# Reshaping an antibody Fv against a Brevundimonas MmcQ/YjbR protein

The antibody covered a patch of helix, strand and loop on its target, an MmcQ/YjbR family DNA-binding protein from Brevundimonas. Every structure and binding outcome described here was computed rather than measured.

Target sequence: MTKDEVDALIMALPGAEHSTAYGQPCWRIAGKFLTRLRAEDDSLALDVGSIERRDMLVEVDPEVFHITDHYRPYAYALIRIERVDPDWLKAELASRWRKVALAKLRKAHPEMAEAG

Starting Fv: VH: DVQLQESGPSLVKPSQTLSLTCSVTGDVSKIKLLSWIRKFPGNRLEYMGYVQINGNTYYNPSLKSRISITRDTSKNQYYLDLNSVTTEDTATYYCANEEGDYWGQGTLVTVSA VL: DIVLTQSPATLSVTPGNSVSLSCRASQSVLSYLHWYQQKSHESPRLLIKFANRLESGIPSRFSGSGSGTDFTLSINSVETEDFGMYFCQQLAYLPRTFGGGTKLEIK

This is the structural model for those sequences.
């Protein structure tokens, strides 16, 4: 996927906004951090739910998923946008949206709040 | 609200170190990252670097061997050191927060023999 | 480094008329572009965040548009207080970079 395609995919989520975190560009859901694109390797840093799942993704598909030492203690996978399947990423972003979005926003978007 | 103010010498000799302080008053909790920016004669702006409240830094590669940005959280002060200055470092120096909605008033530093 | 090219370098306008200022990036910065105003002897003032978000306290005659590489700052019905320099800044890549500025002056 291109950077513009990733941006369009993220910005389609209810409450999505452009922002910054730690001096870096990111996306938020109504003020809550969602993900950021790393300039170093064009990878999205995305919380995938658990360290165990992150390790499985990296093991099964290392051309798409990777980590650096910085992310080792966190449930973040680094996702190479050039390699990732768009449908997988869309589903993963929706899953992350359900964890990040506050109750008011979830109530306003019941089709998104239910597992897809 | 938060207020930012730069202070330091207005004149520095070539080869010396330029040292500036950014003092933060008001709602200091709004400053999670402090940037230094300079404006050259002729209206060219350059982003110099930042320090986060946790101490992590970024330096513009054009300055990396000469620049140091530090902080003292107990004093709510942030510091810029620029080593080995030349006349090309003559500029107005600003501190600003991450979002860019708070800037100091700026301080003109002239580098001259 | 991302180069931001602002045009025109100088724009002369009679108060009451509307203007558009251009900022073009050397590569896509998505919507990570801010607009600043700077008057003589003042610090920069944030006008527009993230291409099109009006900063709190900024008059609604200011607006921003664009994404990717081409961005526009529009001022509807210019007032005398609007004269000065206008800079764009990208924040998609480090180092953050600024455009060369557009001087808005009275015709």
């Amino acid at each position: 996927m291109t950077k513009d395609e990733v941006d369009a995919l993220i910005m389609a989520l209810p409450g999505a906004e452009h922002s910054t975190a730690y001096g870096q560009p990111c996306w938020r859901i109504a003020g809550k951090f969602l993900t950021r694109l790393r300039a170093e390797d064009d990878s999205l840093a995305l919380d995938v739910g658990s360290i165990e799942r992150r390790d499985m993704l990296v093991e099964v598909d290392p051309e798409v998923f990777h980590i650096t030492d910085h992310y080792r203690p966190y449930a973040y996978a680094l996702i190479r946008i050039e390699r990732v399947d768009p449908d997988w990423l869309k589903a993963e972003l929706a899953s992350r949206w359900r964890k990040v979005a506050l109750a008011k926003l979830r109530k306003a978007h019941p089709e998104m709040a239910e597992a897809g | 609200d938060v207020q930012l103010q730069e202070s330091g010498p207005s004149l520095v000799k070539p080869s010396q170190t330029l040292s500036l302080t950014c003092s933060v008053t008001g709602d200091v909790s709004k400053i999670k990252l402090l940037s230094w920016i300079r404006k050259f004669p002729g209206n060219r702006l350059e982003y110099m670097g930042y320090v986060q409240i946790n101490g992590n830094t970024y330096y513009n590669p054009s300055l990396k061997s000469r620049i140091s940005i530090t902080r003292d959280t107990s004093k709510n002060q942030y510091y810029l050191d620029l080593n080995s200055v030349t006349t090309e470092d003559t500029a107005t120096y600003y501190c600003a927060n991450e979002e860019g909605d708070y800037w100091g008033q700026g301080t003109l530093v002239t580098v001259s023999a | 480094d991302i180069v931001l090219t602002q045009s025109p370098a100088t724009l002369s306008v009679t108060p009451g008329n509307s203007v558009s200022l251009s900022c073009r990036a050397s590569q896509s910065v998505l919507s990570y572009l801010h607009w600043y105003q700077q008057k003589s002897h003042e610090s920069p003032r944030l006008l527009i965040k993230f291409a099109n978000r009006l900063e709190s306290g900024i008059p609604s005659r200011f607006s921003g548009s664009g994404s990717g590489t081409d961005f526009t700052l529009s001022i509807n019905s210019v007032e005398t207080e609007d004269f000065g320099m206008y800079f764009c800044q990208q924040l998609a890549y480090l180092p953050r970079t600024f455009g060369g500025g557009t001087k808005l002056e009275i015709k």

Numbering runs sequentially along each chain, and residues without a VH or VL label belong to the target. VL lay against Lys3, Asp4 and Asp7 on the helix and the strands around His18 and Pro25, while VH met Thr20 and the loop at Tyr22 and Gly23.

## 1. VL Leu30 to Val

In CDR-L1, VL Leu30 rested against Lys3, Asp4 and Asp7. The valine variant was a better predicted binder and became the running best. Valine retained only the Asp7 contact, so the contacts alone did not explain the gain.

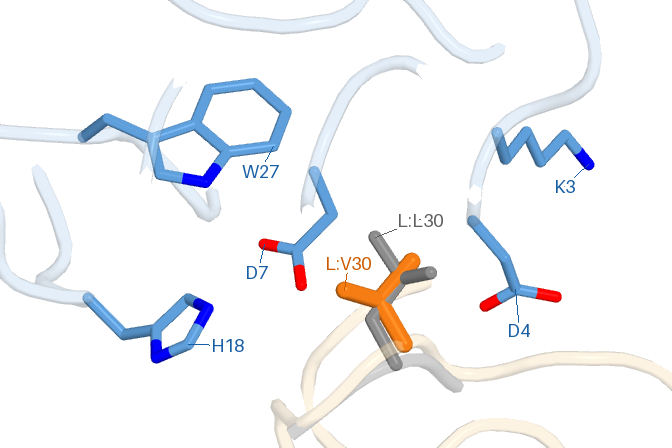
VL Leu30 to Val near Lys3, Asp4 and Asp7, with the old side chain gray, the new one orange and target residues blue. The close-ups each come from a single predicted structure, whose polar contacts are dashed; a bond that most other predictions lack is treated as absent in the text.

## 2. VL Ser31 to Gly, Tyr32 to Trp and Leu94 to Gln

VL Ser31 touched His18, while VL Tyr32 lay against His18 and Pro25 and hydrogen-bonded to the Cys26 backbone. VL Leu94, in CDR-L3, had no lasting target contact. The calculation favored this variant, and all three swaps were carried forward.

Glycine only grazed His18, but tryptophan spanned His18, Pro25, Cys26 and Trp27 and hydrogen-bonded to the Ser19 backbone. Glutamine bonded to the Gly23 backbone. Broader packing and the added loop bond may both have helped, though this variant could not separate them.

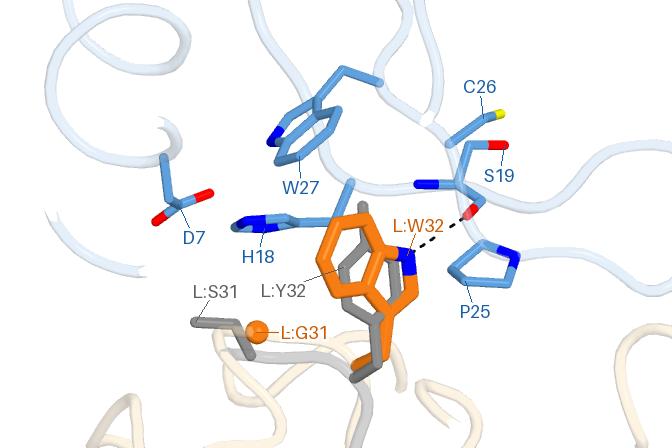
VL Tyr32 to Trp and VL Ser31 to Gly beside His18, Ser19, Pro25, Cys26 and Trp27.

## 3. VL Ser28 to Ala

VL Ser28, in CDR-L1, hydrogen-bonded to Asp4. Alanine made a poorer predicted binder and was dropped. It held no stable contact, suggesting that the serine hydroxyl helped anchor CDR-L1 to the helix.

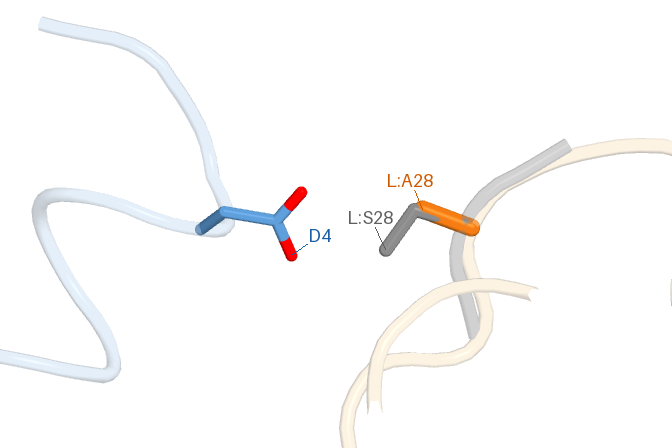
VL Ser28 to Ala beside Asp4.

## 4. VL Trp32 to Ile

VL Trp32 covered His18, Pro25, Cys26 and Trp27 and bonded to the Ser19 backbone. Isoleucine was strongly disfavored by the calculation, so tryptophan stayed. The smaller side chain reached only His18 and Pro25. Hydrophobicity alone apparently could not replace a broad ring with a hydrogen-bond donor.

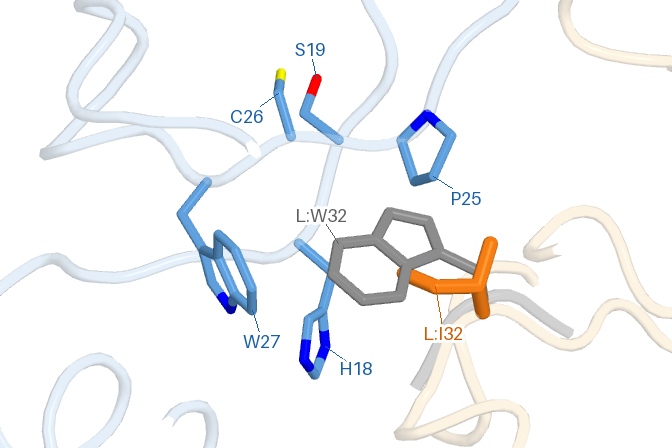
VL Trp32 to Ile among His18, Ser19, Pro25, Cys26 and Trp27.

## 5. VL Gly31 to Ala, Trp32 to Tyr and Arg96 to Trp

VL Gly31 skimmed His18, VL Trp32 spanned the strands, and VL Arg96 in CDR-L3 hydrogen-bonded to the Gly23 backbone. The combination, a poorer predicted binder, was discarded.

Alanine met His18, tyrosine resumed its original contacts, and the new tryptophan touched Gly23 without bonding to it. Reduced strand coverage or the lost loop bond could have been responsible.

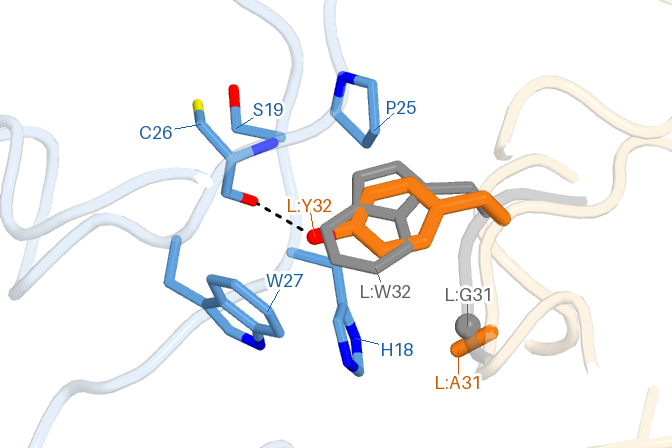
VL Trp32 to Tyr and VL Gly31 to Ala near His18, Ser19, Pro25, Cys26 and Trp27.

## 6. VL Tyr93 to Pro

In CDR-L3, VL Tyr93 hydrogen-bonded to Lys3 and leaned on Ala39. Proline left predicted binding about the same and was not kept. Both contacts disappeared, which suggested that they contributed little.

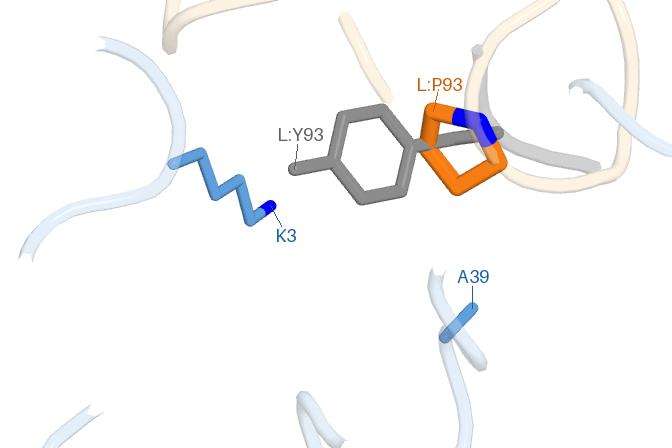
VL Tyr93 to Pro beside Lys3 and Ala39.

## 7. VL Tyr93 to Lys

Lysine next replaced VL Tyr93 at its contact with Lys3 and Ala39. The calculation showed no real preference, and the running best stood. Lysine found no steady partner, again implying a tolerant position.

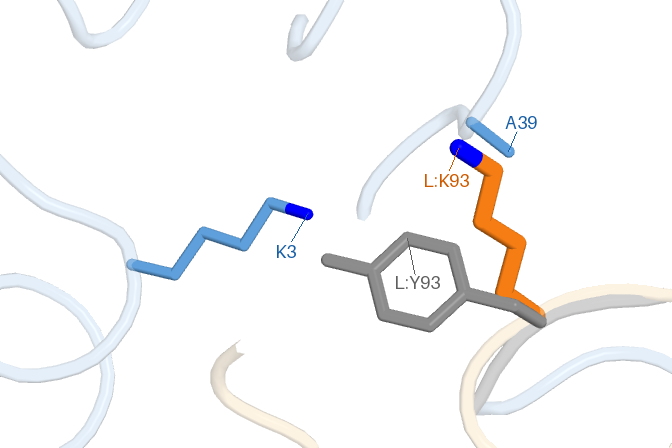
VL Tyr93 to Lys near Lys3 and Ala39.

## 8. VL Ser28 to Gln

This swap put a longer polar side chain where VL Ser28 bonded to Asp4. It was disfavored by the calculation and set aside. Glutamine kept the hydrogen bond and also touched Lys3, but ordering its flexible chain may have cost more than those contacts returned.

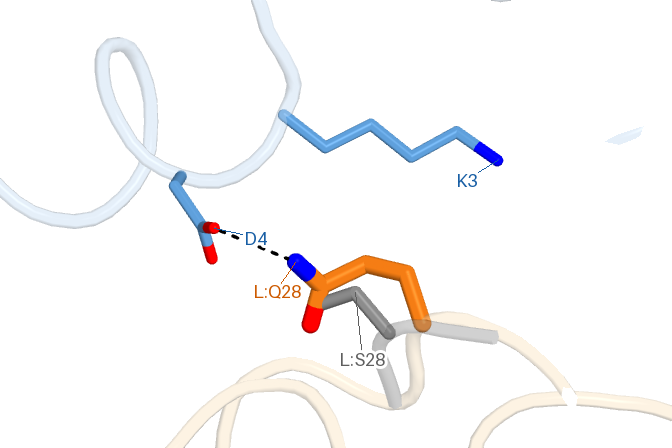
VL Ser28 to Gln with Lys3 and Asp4.

## 9. VL Tyr93 to Arg

VL Tyr93, still touching Lys3 and Ala39, was swapped for arginine. The variant was a comparable predicted binder, so tyrosine remained. Arginine brought positive charge close to the positive Lys3, a repulsion perhaps softened by water and side-chain mobility.

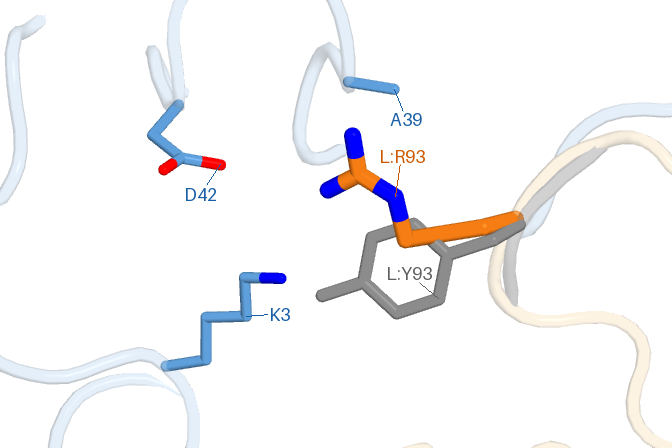
VL Tyr93 to Arg near Lys3, Ala39 and Asp42.

## 10. VL Leu91 to Glu

VL Leu91, in CDR-L3, only brushed Pro25. With glutamate there, the Fv was a poorer predicted binder, and leucine was retained. Glutamate pressed against Thr20, while VH Gln52 lost its packing against Tyr22. An unpaired charge may have been costly to bury and unsettled the nearby interface.

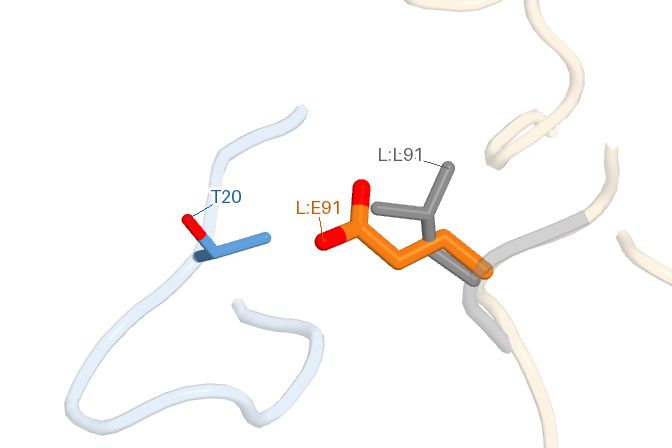
VL Leu91 to Glu beside Thr20.

## 11. VL Ala92 to Phe

The neighboring VL Ala92 also made only glancing contact with Pro25. Phenylalanine was favored by the calculation and entered the running best. Its ring lay against Lys3 and Pro25, although VL Tyr93 lost its contact with Ala39. The larger side chain probably filled space between helix and strand that a methyl group could not.

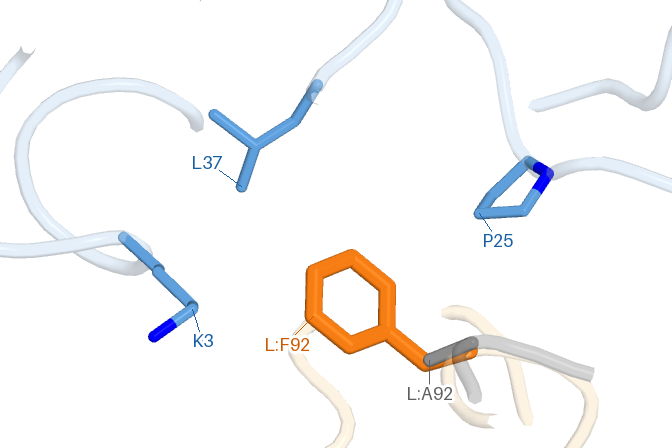
VL Ala92 to Phe among Lys3, Pro25 and Leu37.

## 12. VH Gln52 to Phe

In CDR-H2, VH Gln52 rested on Tyr22 and hydrogen-bonded to its backbone. Predicted binding hardly changed with phenylalanine, which was not adopted. The ring still touched Tyr22, and aromatic packing may have offset the missing bond.

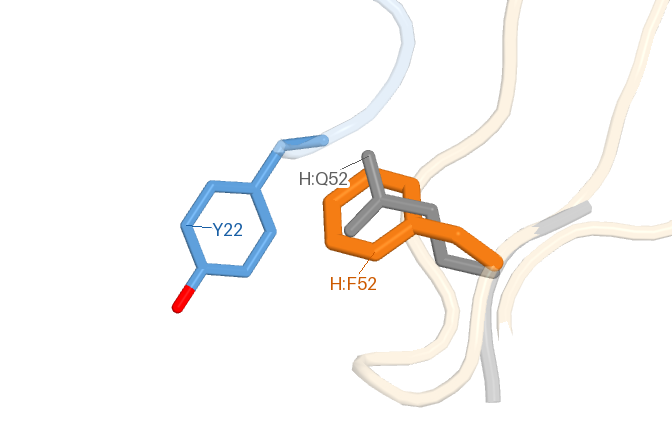
VH Gln52 to Phe beside Tyr22.

## 13. VL Ser28 to Lys

Lysine took the place of VL Ser28, the hydrogen-bond partner of Asp4. The result was a far poorer predicted binder, and serine stayed. Lysine lay along Asp4 and formed a salt bridge with it, so its contacts did not account for the loss. Taken with alanine and glutamine, it suggested a need for a side chain both short and polar.

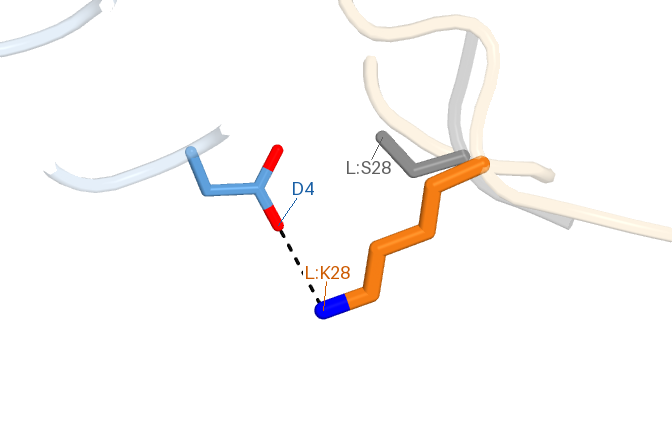
VL Ser28 to Lys next to Asp4.

## 14. VH Tyr50 to Arg

VH Tyr50, in CDR-H2, sat against Gly23. Arginine was neither favored nor disfavored, leaving the running best unchanged. It covered Gly23 too, so either large side chain seemed adequate.

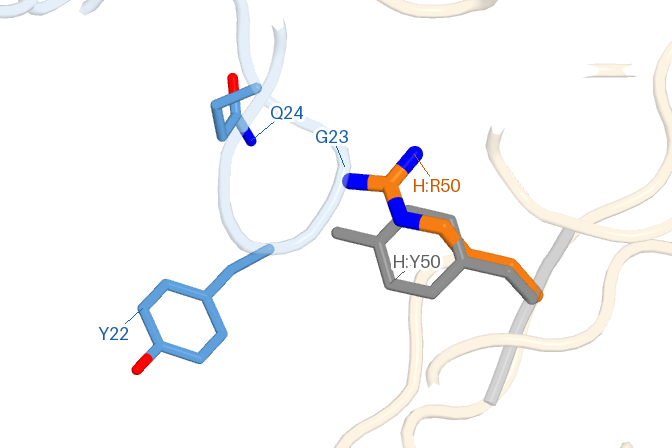
VH Tyr50 to Arg near Tyr22, Gly23 and Gln24.

## 15. VL Phe50 to Thr, Tyr93 to Asp and Gln94 to Pro

VL Phe50, in CDR-L2, covered His18 and Ser19. VL Tyr93 now only grazed Lys3, and VL Gln94 bonded to the Gly23 backbone. The calculation disfavored the variant, and none of its swaps was kept.

Threonine reached only His18, aspartate brushed Ala39, and proline had no lasting contact. Given the earlier tolerance at VL 93, reduced strand packing or the lost Gly23 bond seemed the likelier cause.

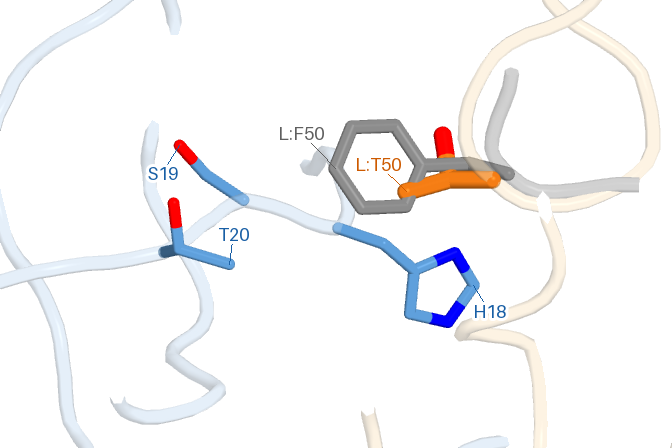
VL Phe50 to Thr beside His18, Ser19 and Thr20.

## 16. VH Gln52 to Glu, VL Val30 to Asn and VL Phe50 to Asn

VH Gln52 engaged Tyr22, VL Val30 touched Asp7, and VL Phe50 lay over His18 and Ser19. This variant was a much poorer predicted binder and was dropped.

Glutamate touched Tyr22 without the backbone bond, and VL Asn30 merely skimmed the helix. VL Asn50 met His18 and bonded to its backbone but lost Ser19, while VH Glu98 gained packing against Thr20. The losses, including nonpolar surface, probably outweighed the gains, though no single swap could be blamed.

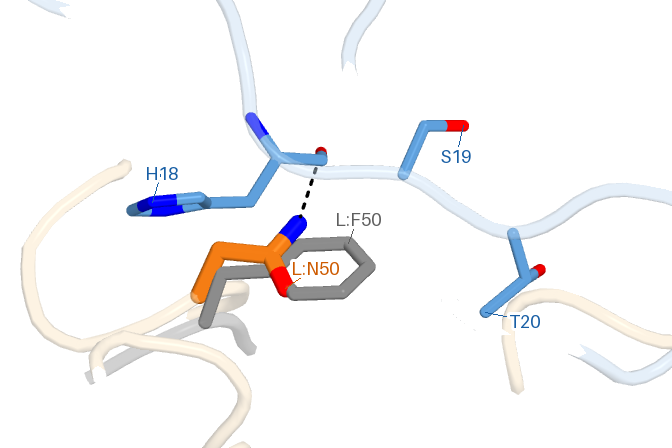
VL Phe50 to Asn near His18, Ser19 and Thr20.

## The final design

Variant 11 was the overall best and a far better predicted binder than the starting Fv. All its swaps lay in VL: Leu30 to Val, Ser31 to Gly, Tyr32 to Trp, Ala92 to Phe and Leu94 to Gln.

Final Fv: VH: DVQLQESGPSLVKPSQTLSLTCSVTGDVSKIKLLSWIRKFPGNRLEYMGYVQINGNTYYNPSLKSRISITRDTSKNQYYLDLNSVTTEDTATYYCANEEGDYWGQGTLVTVSA VL: DIVLTQSPATLSVTPGNSVSLSCRASQSVVGWLHWYQQKSHESPRLLIKFANRLESGIPSRFSGSGSGTDFTLSINSVETEDFGMYFCQQLFYQPRTFGGGTKLEIK

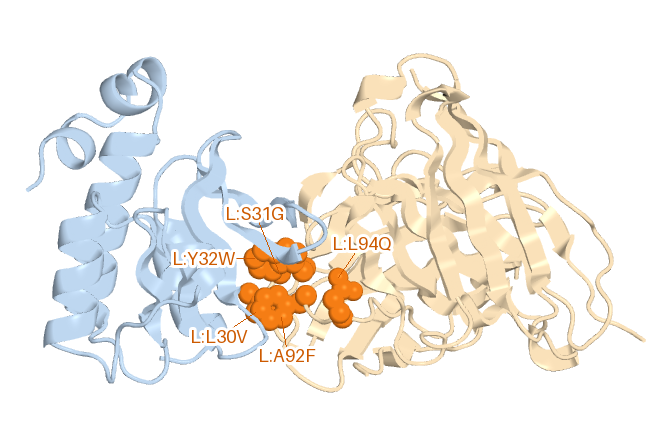
The final complex, with the target pale blue, the binder pale orange and side chains that differ from the start as orange spheres.

## What this target wanted from a binder

The predictions favored large aromatic side chains on the strands: tryptophan at VL 32 across His18 and Pro25 to Trp27, and phenylalanine at VL 92 bridging Pro25 and Lys3. VL Phe50 added cover over His18 and Ser19, though its contribution was never isolated. Beside the helix, they favored compact residues, with serine at VL 28 bonding to Asp4 and valine at VL 30 against Asp7.

Around the loop, the confidently modelled interface featured polar side chains. VL Gln94, VL Arg96 and VH Glu98 bonded to the Gly23 backbone, and VH Glu98 also to Thr20. VH 52 accepted glutamine or phenylalanine, VH 50 tyrosine or arginine, and VL 93 varied chemistry.

The predictions argued against shrinking VL Trp32, placing an acid at VL 91, and lengthening VL Ser28 or removing its hydroxyl. At that serine, fit appeared to matter more than complementary charge.